The binder covered a patch of loop and helix on its target, a STAS domain-containing protein from Bacteroidota. The loop offered exposed backbone for hydrogen bonds, while isoleucine, leucine and valine side chains made a largely nonpolar surface alongside it. All structures here were computed, and every change in binding was a prediction, with nothing measured.

Target sequence: MQEFFKDKSAHVYYDATLDTLFLVYTGKVQNDQQFITINTAVLAAFTKLNTQKFVADIRKMGIISVASQNWVIANLLPGMVKHLKGKMLYHAQVVDPSEILSKVSANNIKDRSKQVATGFEVVQFSDEEKLKEYLKSVD

Starting binder sequence: SYQEDSDEIQDIAAGVNELQGKLDDQEEGEPDQAKLSAIIKKAQEDLAKLAKIMKRASPALQKLIRFIQQDANKLIRDVRRFQREN

A model of the two together, with the target as the first chain:
Amino acid sequence: MQEFFKDKSAHVYYDATLDTLFLVYTGKVQNDQQFITINTAVLAAFTKLNTQKFVADIRKMGIISVASQNWVIANLLPGMVKHLKGKMLYHAQVVDPSEILSKVSANNIKDRSKQVATGFEVVQFSDEEKLKEYLKSVD
Amino acid sequence: SYQEDSDEIQDIAAGVNELQGKLDDQEEGEPDQAKLSAIIKKAQEDLAKLAKIMKRASPALQKLIRFIQQDANKLIRDVRRFQREN
């Protein structure tokens, strides 16, 4: 495991076994500045890697502002797509069906990601084994 | 519209999370009664905004509002408890 960022709300690390960059929220995001700091670190890490796979585990993230959601659509996802230079981005979200507030933000990002690039969508999982199957299937 | 109500509700919810962070800062640092009272005042303003939206919101948005109201009310109780203890 190669760690790129850690604070009280998030871990960003690369898993070589899954060949995947992980963003794992471990607590609620408290403000837009923190959210942007975390996701700036995610983009920086992704551009240092050769992986096409990015997982955001948002089960503990809480709800984020509309401005923070817009930042993901305007900056994070386009930056990843640009780095891949025509290769497919395999992006998944890990969601908890009982976490209504986090799911609102996740679903909005998923729906709006369709505007970022053709040929990819954000895939959601609540089952870690199905997530692993997906990540292996796109190797 | 539904989207405008949804956006407003989401921003209020994010604001309640920010207020929780301010309480956490007070618990980890030197407590300031004026700042603690300000957290309560802002949370109460947010609850008033949610009550207004509730009157026009779809059933789906009403469910979302109820979750945020629970968080805001719990925050207010926690701030008041902390004020009494400090």

The 86-residue minibinder began with two helices on this patch. From helix 1, Asp7 and Asp11 lay against target Val66, Ala13 against target Ile63, and Ala14 against target Ile64 and Ser65. Binder Asp11 and Asn17 hydrogen-bonded to the target backbone, and binder Gln10 to target Gln69 and Asn108. From helix 3, Leu64 met target Leu101 and Val104, and Phe67 met target Ile100. Each mutant was made from, and compared with, the best binder so far, called the working design.

## Mutant 1: positions 13 and 67

The pair p.Ala13Tyr and p.Phe67Met ranked far lower than the starting design. The binder's alanine had rested on target Ile63 and its phenylalanine on target Ile100, but the mutant could not be placed reliably. One edit added a large ring and the other exchanged a ring for a flexible chain, and this result alone could not separate their effects.

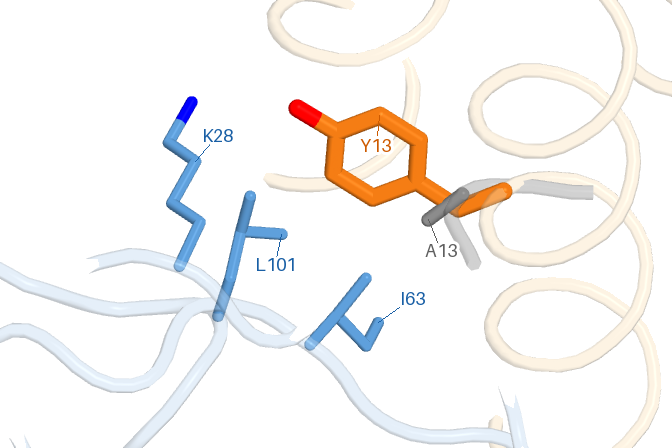
The p.Ala13Tyr edit, with the old side chain in gray, the new one in orange, and target Lys28, Ile63 and Leu101 in blue. Each close-up shows one of several predicted models, with close polar atoms joined by dashes; the description keeps to bonds found in a majority of the models.

## Mutant 2: position 11

With p.Asp11Glu, the binder ranked far lower. Its aspartate had both touched target Val66 and hydrogen-bonded to that residue's backbone, whereas glutamate gave no dependable pose. The charge was unchanged, so the likely problem was geometry: one extra methylene can carry a carboxylate past a backbone partner that has little freedom to follow.

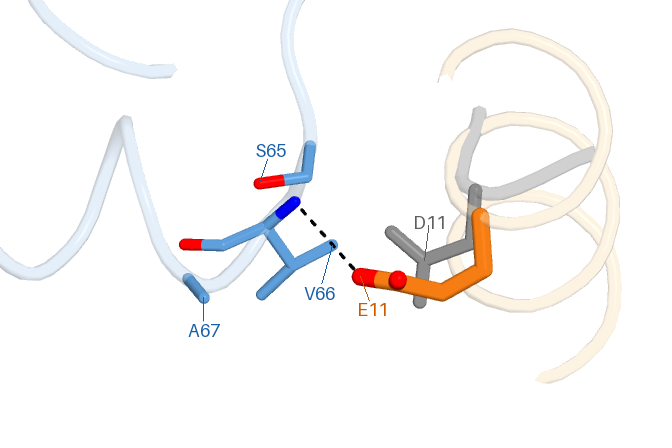
The p.Asp11Glu edit beside target Ser65, Val66 and Ala67.

## Mutant 3: positions 13 and 17

Combining p.Ala13Lys with p.Asn17Gly sent the ranking far lower. Both original binder residues had engaged target Ile63, the alanine by packing and the asparagine through a hydrogen bond to its backbone. No convincing complex emerged. Lysine may have crowded the site, while glycine removed the bonding side chain and may have loosened helix 1.

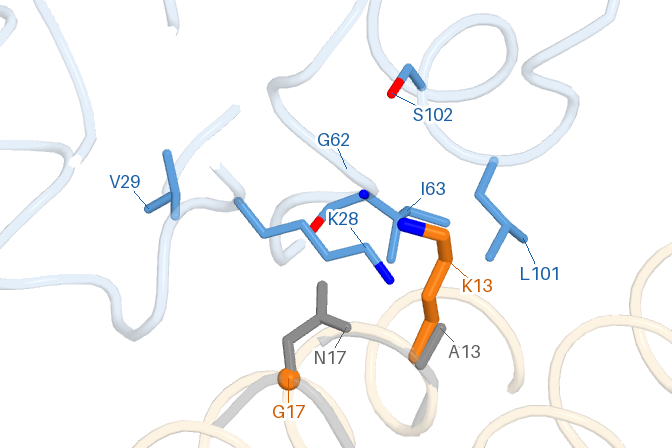
The p.Ala13Lys and p.Asn17Gly edits, laid onto the earlier design's pose, with target residues including Lys28, Ile63 and Leu101.

## Mutant 4: position 14

The edit p.Ala14Leu ranked far below the working design. The alanine's methyl group had sat against target Ile64 and Ser65, and with leucine the binder's placement became uncertain. Helix 1 probably passed too close to the target loop here to admit a larger side chain, however hydrophobic.

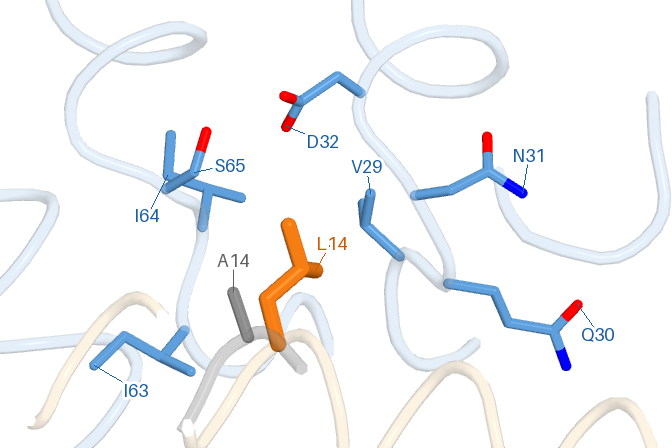
The p.Ala14Leu edit among target residues including Gln30, Ile63, Ile64 and Ser65.

## Mutant 5: position 11

A far lower rank followed p.Asp11Ala. Alanine's side chain could not supply the aspartate's hydrogen bond to the backbone of target Val66, and no trustworthy pose was found. Since shortening and lengthening had both been costly, the position seemed to need a hydrogen-bond acceptor at just the reach of aspartate.

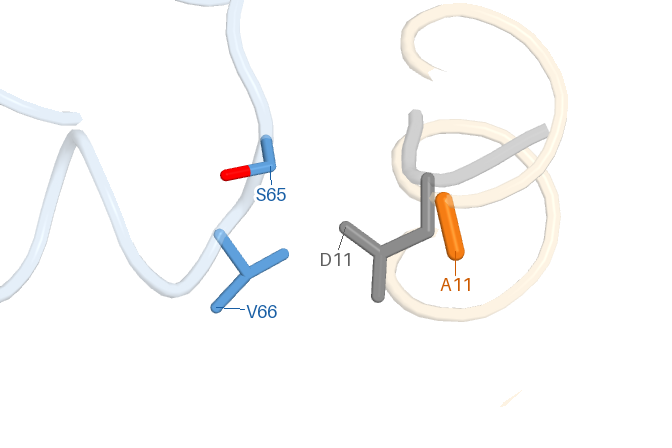
The p.Asp11Ala edit, superimposed on the earlier design's pose, with target Ser65 and Val66.

## Mutant 6: position 14

The mutant carrying p.Ala14Thr ranked far lower. Where alanine had fitted against target Ile64 and Ser65, threonine left no reliable interface to inspect. Threonine is smaller than leucine, but it branches close to the backbone and suits a helix less well than alanine. Together, the two results suggested very little spare room.

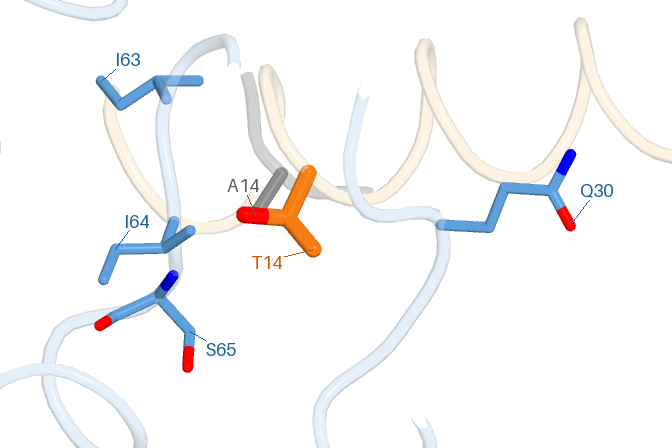
The p.Ala14Thr edit with target Gln30, Ile63, Ile64 and Ser65.

## Mutant 7: position 13

On its own, p.Ala13Tyr ranked far lower. The alanine's contact with target Ile63 gave way to an unresolved pose, plausibly because the ring could not fit between the two proteins. This edit was therefore enough to account for mutant 1, leaving the effect of methionine at binder position 67 unknown.

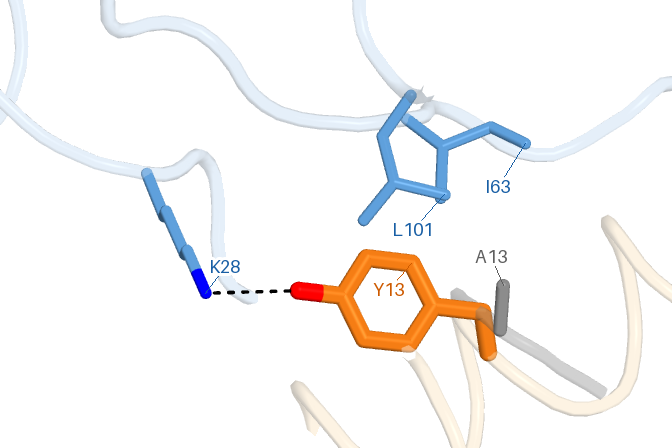
The p.Ala13Tyr edit near target Lys28, Ile63 and Leu101.

## Mutant 8: position 25

After p.Asp25Tyr, the ranking was essentially unchanged. Neither side chain at this helix 1 position kept a consistent contact with the target, which probably explained why so large a chemical change mattered so little. The edit was not retained.

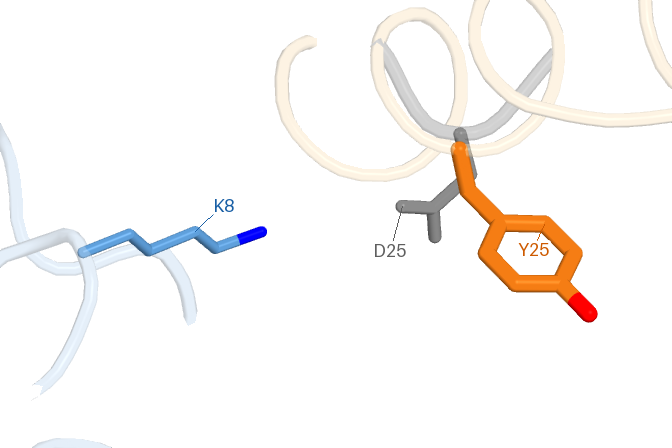
The p.Asp25Tyr edit, shown with target Lys8.

## Mutant 9: positions 13 and 68

Together, p.Ala13Val and p.Ile68Gln ranked far lower. Binder Ala13 had leaned on target Ile63, and binder Ile68, in helix 3, had only grazed target Leu101. The mutant had no well-defined placement. Valine may have been too bulky, or the polar glutamine may have disturbed nonpolar packing around helix 3, but neither edit was tried alone.

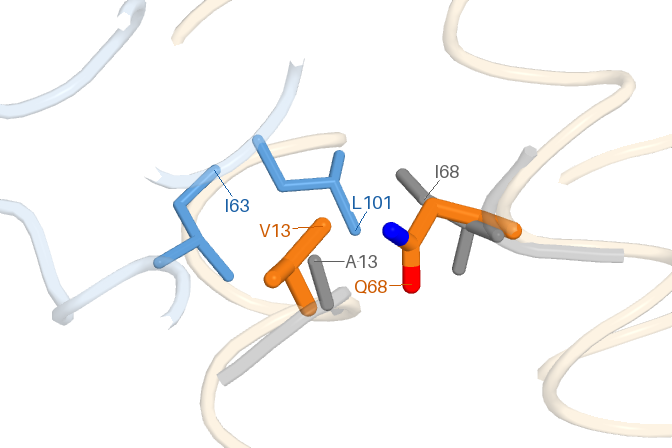
The p.Ala13Val and p.Ile68Gln edits, laid onto the earlier design's pose, with target Ile63 and Leu101.

## Mutant 10: position 21

Introducing p.Gly21Met put the binder far lower in the ranking. The glycine, in helix 1, had just brushed target Gln30, and methionine yielded no credible pose. So faint a contact did not explain the loss, although a glycine can matter simply by leaving room for the target. The starting sequence remained the working design.

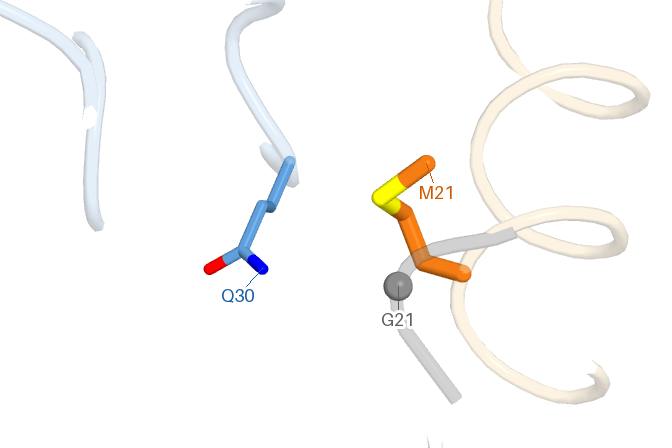
The p.Gly21Met edit next to target Gln30.

## Mutant 11: position 67

The edit p.Phe67Ala ranked far higher and gave a new working design. Phenylalanine had contacted target Ile100, whereas alanine lay against both Ile100 and Leu101. Elsewhere, binder Lys63 gained packing with target Ile100 and binder Gln10 with target Val66, while binder Leu64 lost its contact with target Leu101. That a smaller residue reached more of the surface suggested that the ring had been propping helix 3 away from the target's protruding aliphatic side chains.

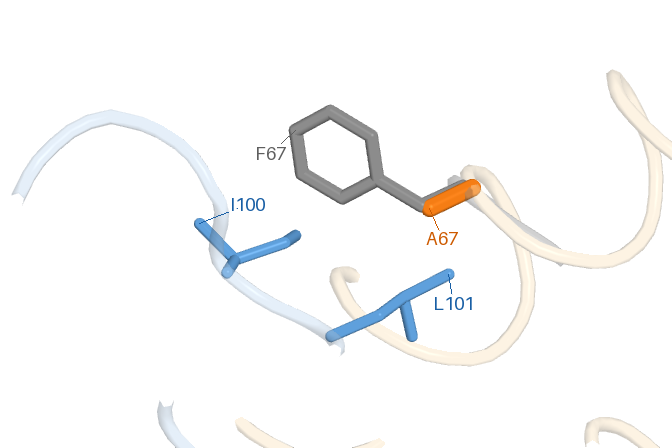
The p.Phe67Ala edit with target Ile100 and Leu101.

## Mutant 12: positions 13 and 17

The combination of p.Ala13Gln and p.Asn17Gln ranked far lower than the new working design. The old residues had packed against target Ile63 and bonded to its backbone, respectively, and the mutant's pose was too uncertain to read. Added bulk at binder position 13 was again a suspect, as was excess length at position 17, though their shares could not be separated.

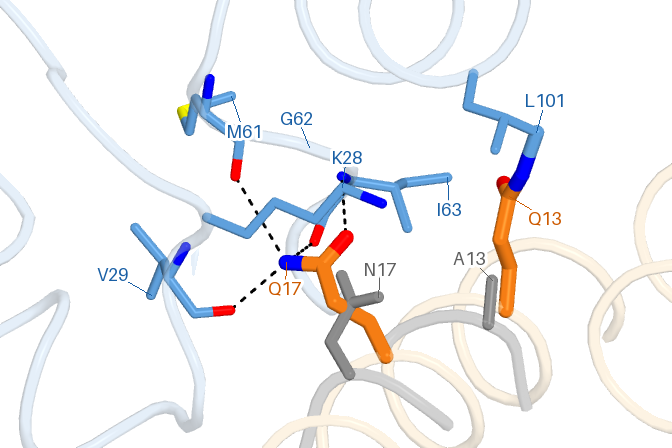
The p.Ala13Gln and p.Asn17Gln edits with target residues including Lys28, Gly62, Ile63 and Leu101.

## Mutant 13: position 20

With p.Gln20Glu, the design ranked higher, and the edit was carried forward. Glutamine at this helix 1 position had no lasting partner on the target, but glutamate formed a salt bridge with target Lys28. Binder Ala14 meanwhile lost its contact with target Ile64. Because glutamine and glutamate are nearly the same size, the gain most likely came from placing a negative charge beside the lysine.

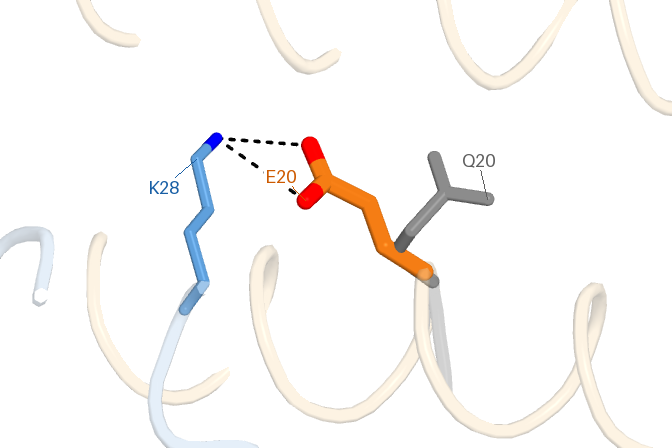
The p.Gln20Glu edit beside target Lys28.

## Mutant 14: position 20

The p.Glu20Trp mutant ranked lower, so glutamate stayed. The salt bridge to target Lys28 was replaced by a glancing touch from the tryptophan. Binder Ala14 regained target Ile64 and binder Asn17 came to rest against target Lys28, but this extra packing apparently did not make up for the lost charge pair.

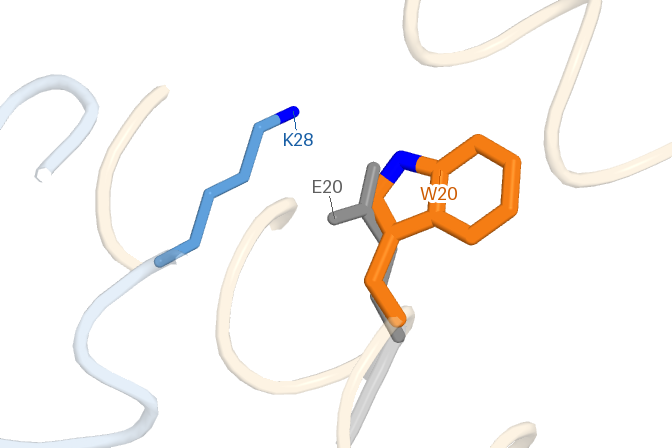
The p.Glu20Trp edit beside target Lys28.

## Mutant 15: positions 13 and 60

Pairing p.Ala13Gly with p.Ala60Tyr moved the binder higher, and both edits entered the working design. Glycine kept only a trace of the alanine's contact with target Ile63. In helix 3, where binder Ala60 had made no regular contact, tyrosine reached target Ile100. Binder Ala14 also recovered target Ile64, and binder Gln10 lost target Val104. The ring may have added useful nonpolar cover, or glycine may have let helix 1 settle closer, but neither could be credited alone.

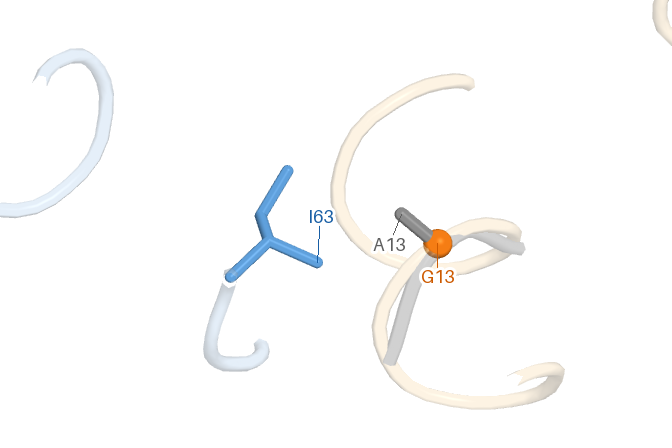
The p.Ala13Gly edit with target Ile63.

## Mutant 16: position 10

The edit p.Gln10Ile ranked about level with the working design and was not kept. Glutamine had touched target Ile63 and hydrogen-bonded to target Gln69 and Asn108. Isoleucine gave up those bonds and nestled against target Ile63, Ser65, Val66 and Val104. Broader packing seemed roughly to repay the lost polar interactions.

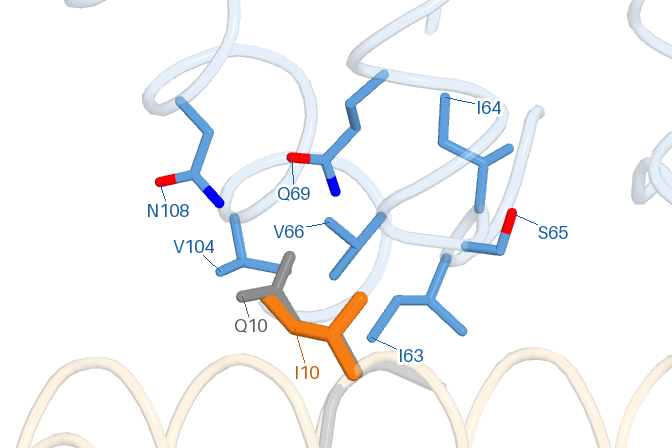
The p.Gln10Ile edit with target residues including Ile63, Ser65, Val66, Gln69, Val104 and Asn108.

## The final design and the target's preferences

The best design was mutant 15, which carried p.Ala13Gly, p.Gln20Glu, p.Ala60Tyr and p.Phe67Ala. It ranked far higher than the start, and its interface was predicted with confidence.

Final binder sequence: SYQEDSDEIQDIGAGVNELEGKLDDQEEGEPDQAKLSAIIKKAQEDLAKLAKIMKRASPYLQKLIRAIQQDANKLIRDVRRFQREN

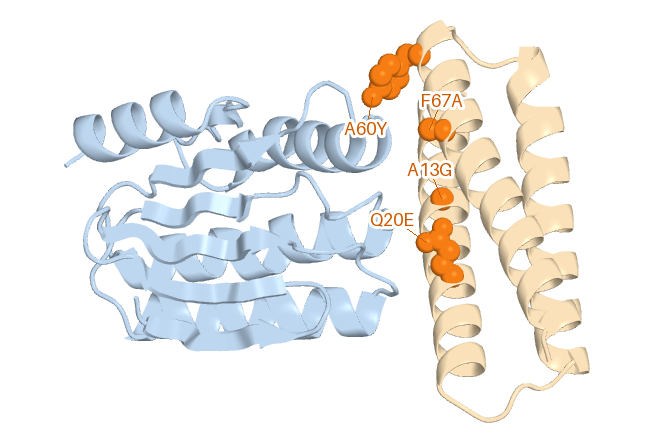
The whole final complex, with the target in pale blue, the binder in pale orange, and the side chains that differ from the start as orange spheres.

Along binder helix 1, the predictions favored a close fit to the target from Ile63 to Val66. That meant aspartate at binder position 11 to bond to the backbone, alanine at 14, and alanine or glycine at 13. Binder Asn17 also bonded to the target backbone, although it was never changed alone. Binder position 10 accepted either a hydrogen-bonding glutamine or a nonpolar isoleucine, and position 20 did best with glutamate facing target Lys28.

Along binder helix 3, they favored nonpolar cover for target Ile100, Leu101 and Val104, supplied by a small residue at position 67 with Tyr60, Lys63, Leu64 and Ile68 around it. In the final model, binder Asp7 still lay on target Val66, binder Asp71 formed a salt bridge with target Lys28, and binder Asp24 and the backbone of Glu18 hydrogen-bonded to target Gln30. No edit tested these last positions.

The predictions argued against larger side chains at binder positions 13, 14 and 21, against lengthening or trimming binder Asp11, against giving up the negative charge at position 20, and against phenylalanine at 67. Overall, they favored small residues where the helices ran close to the target, with polar groups of matching length and charge beside them.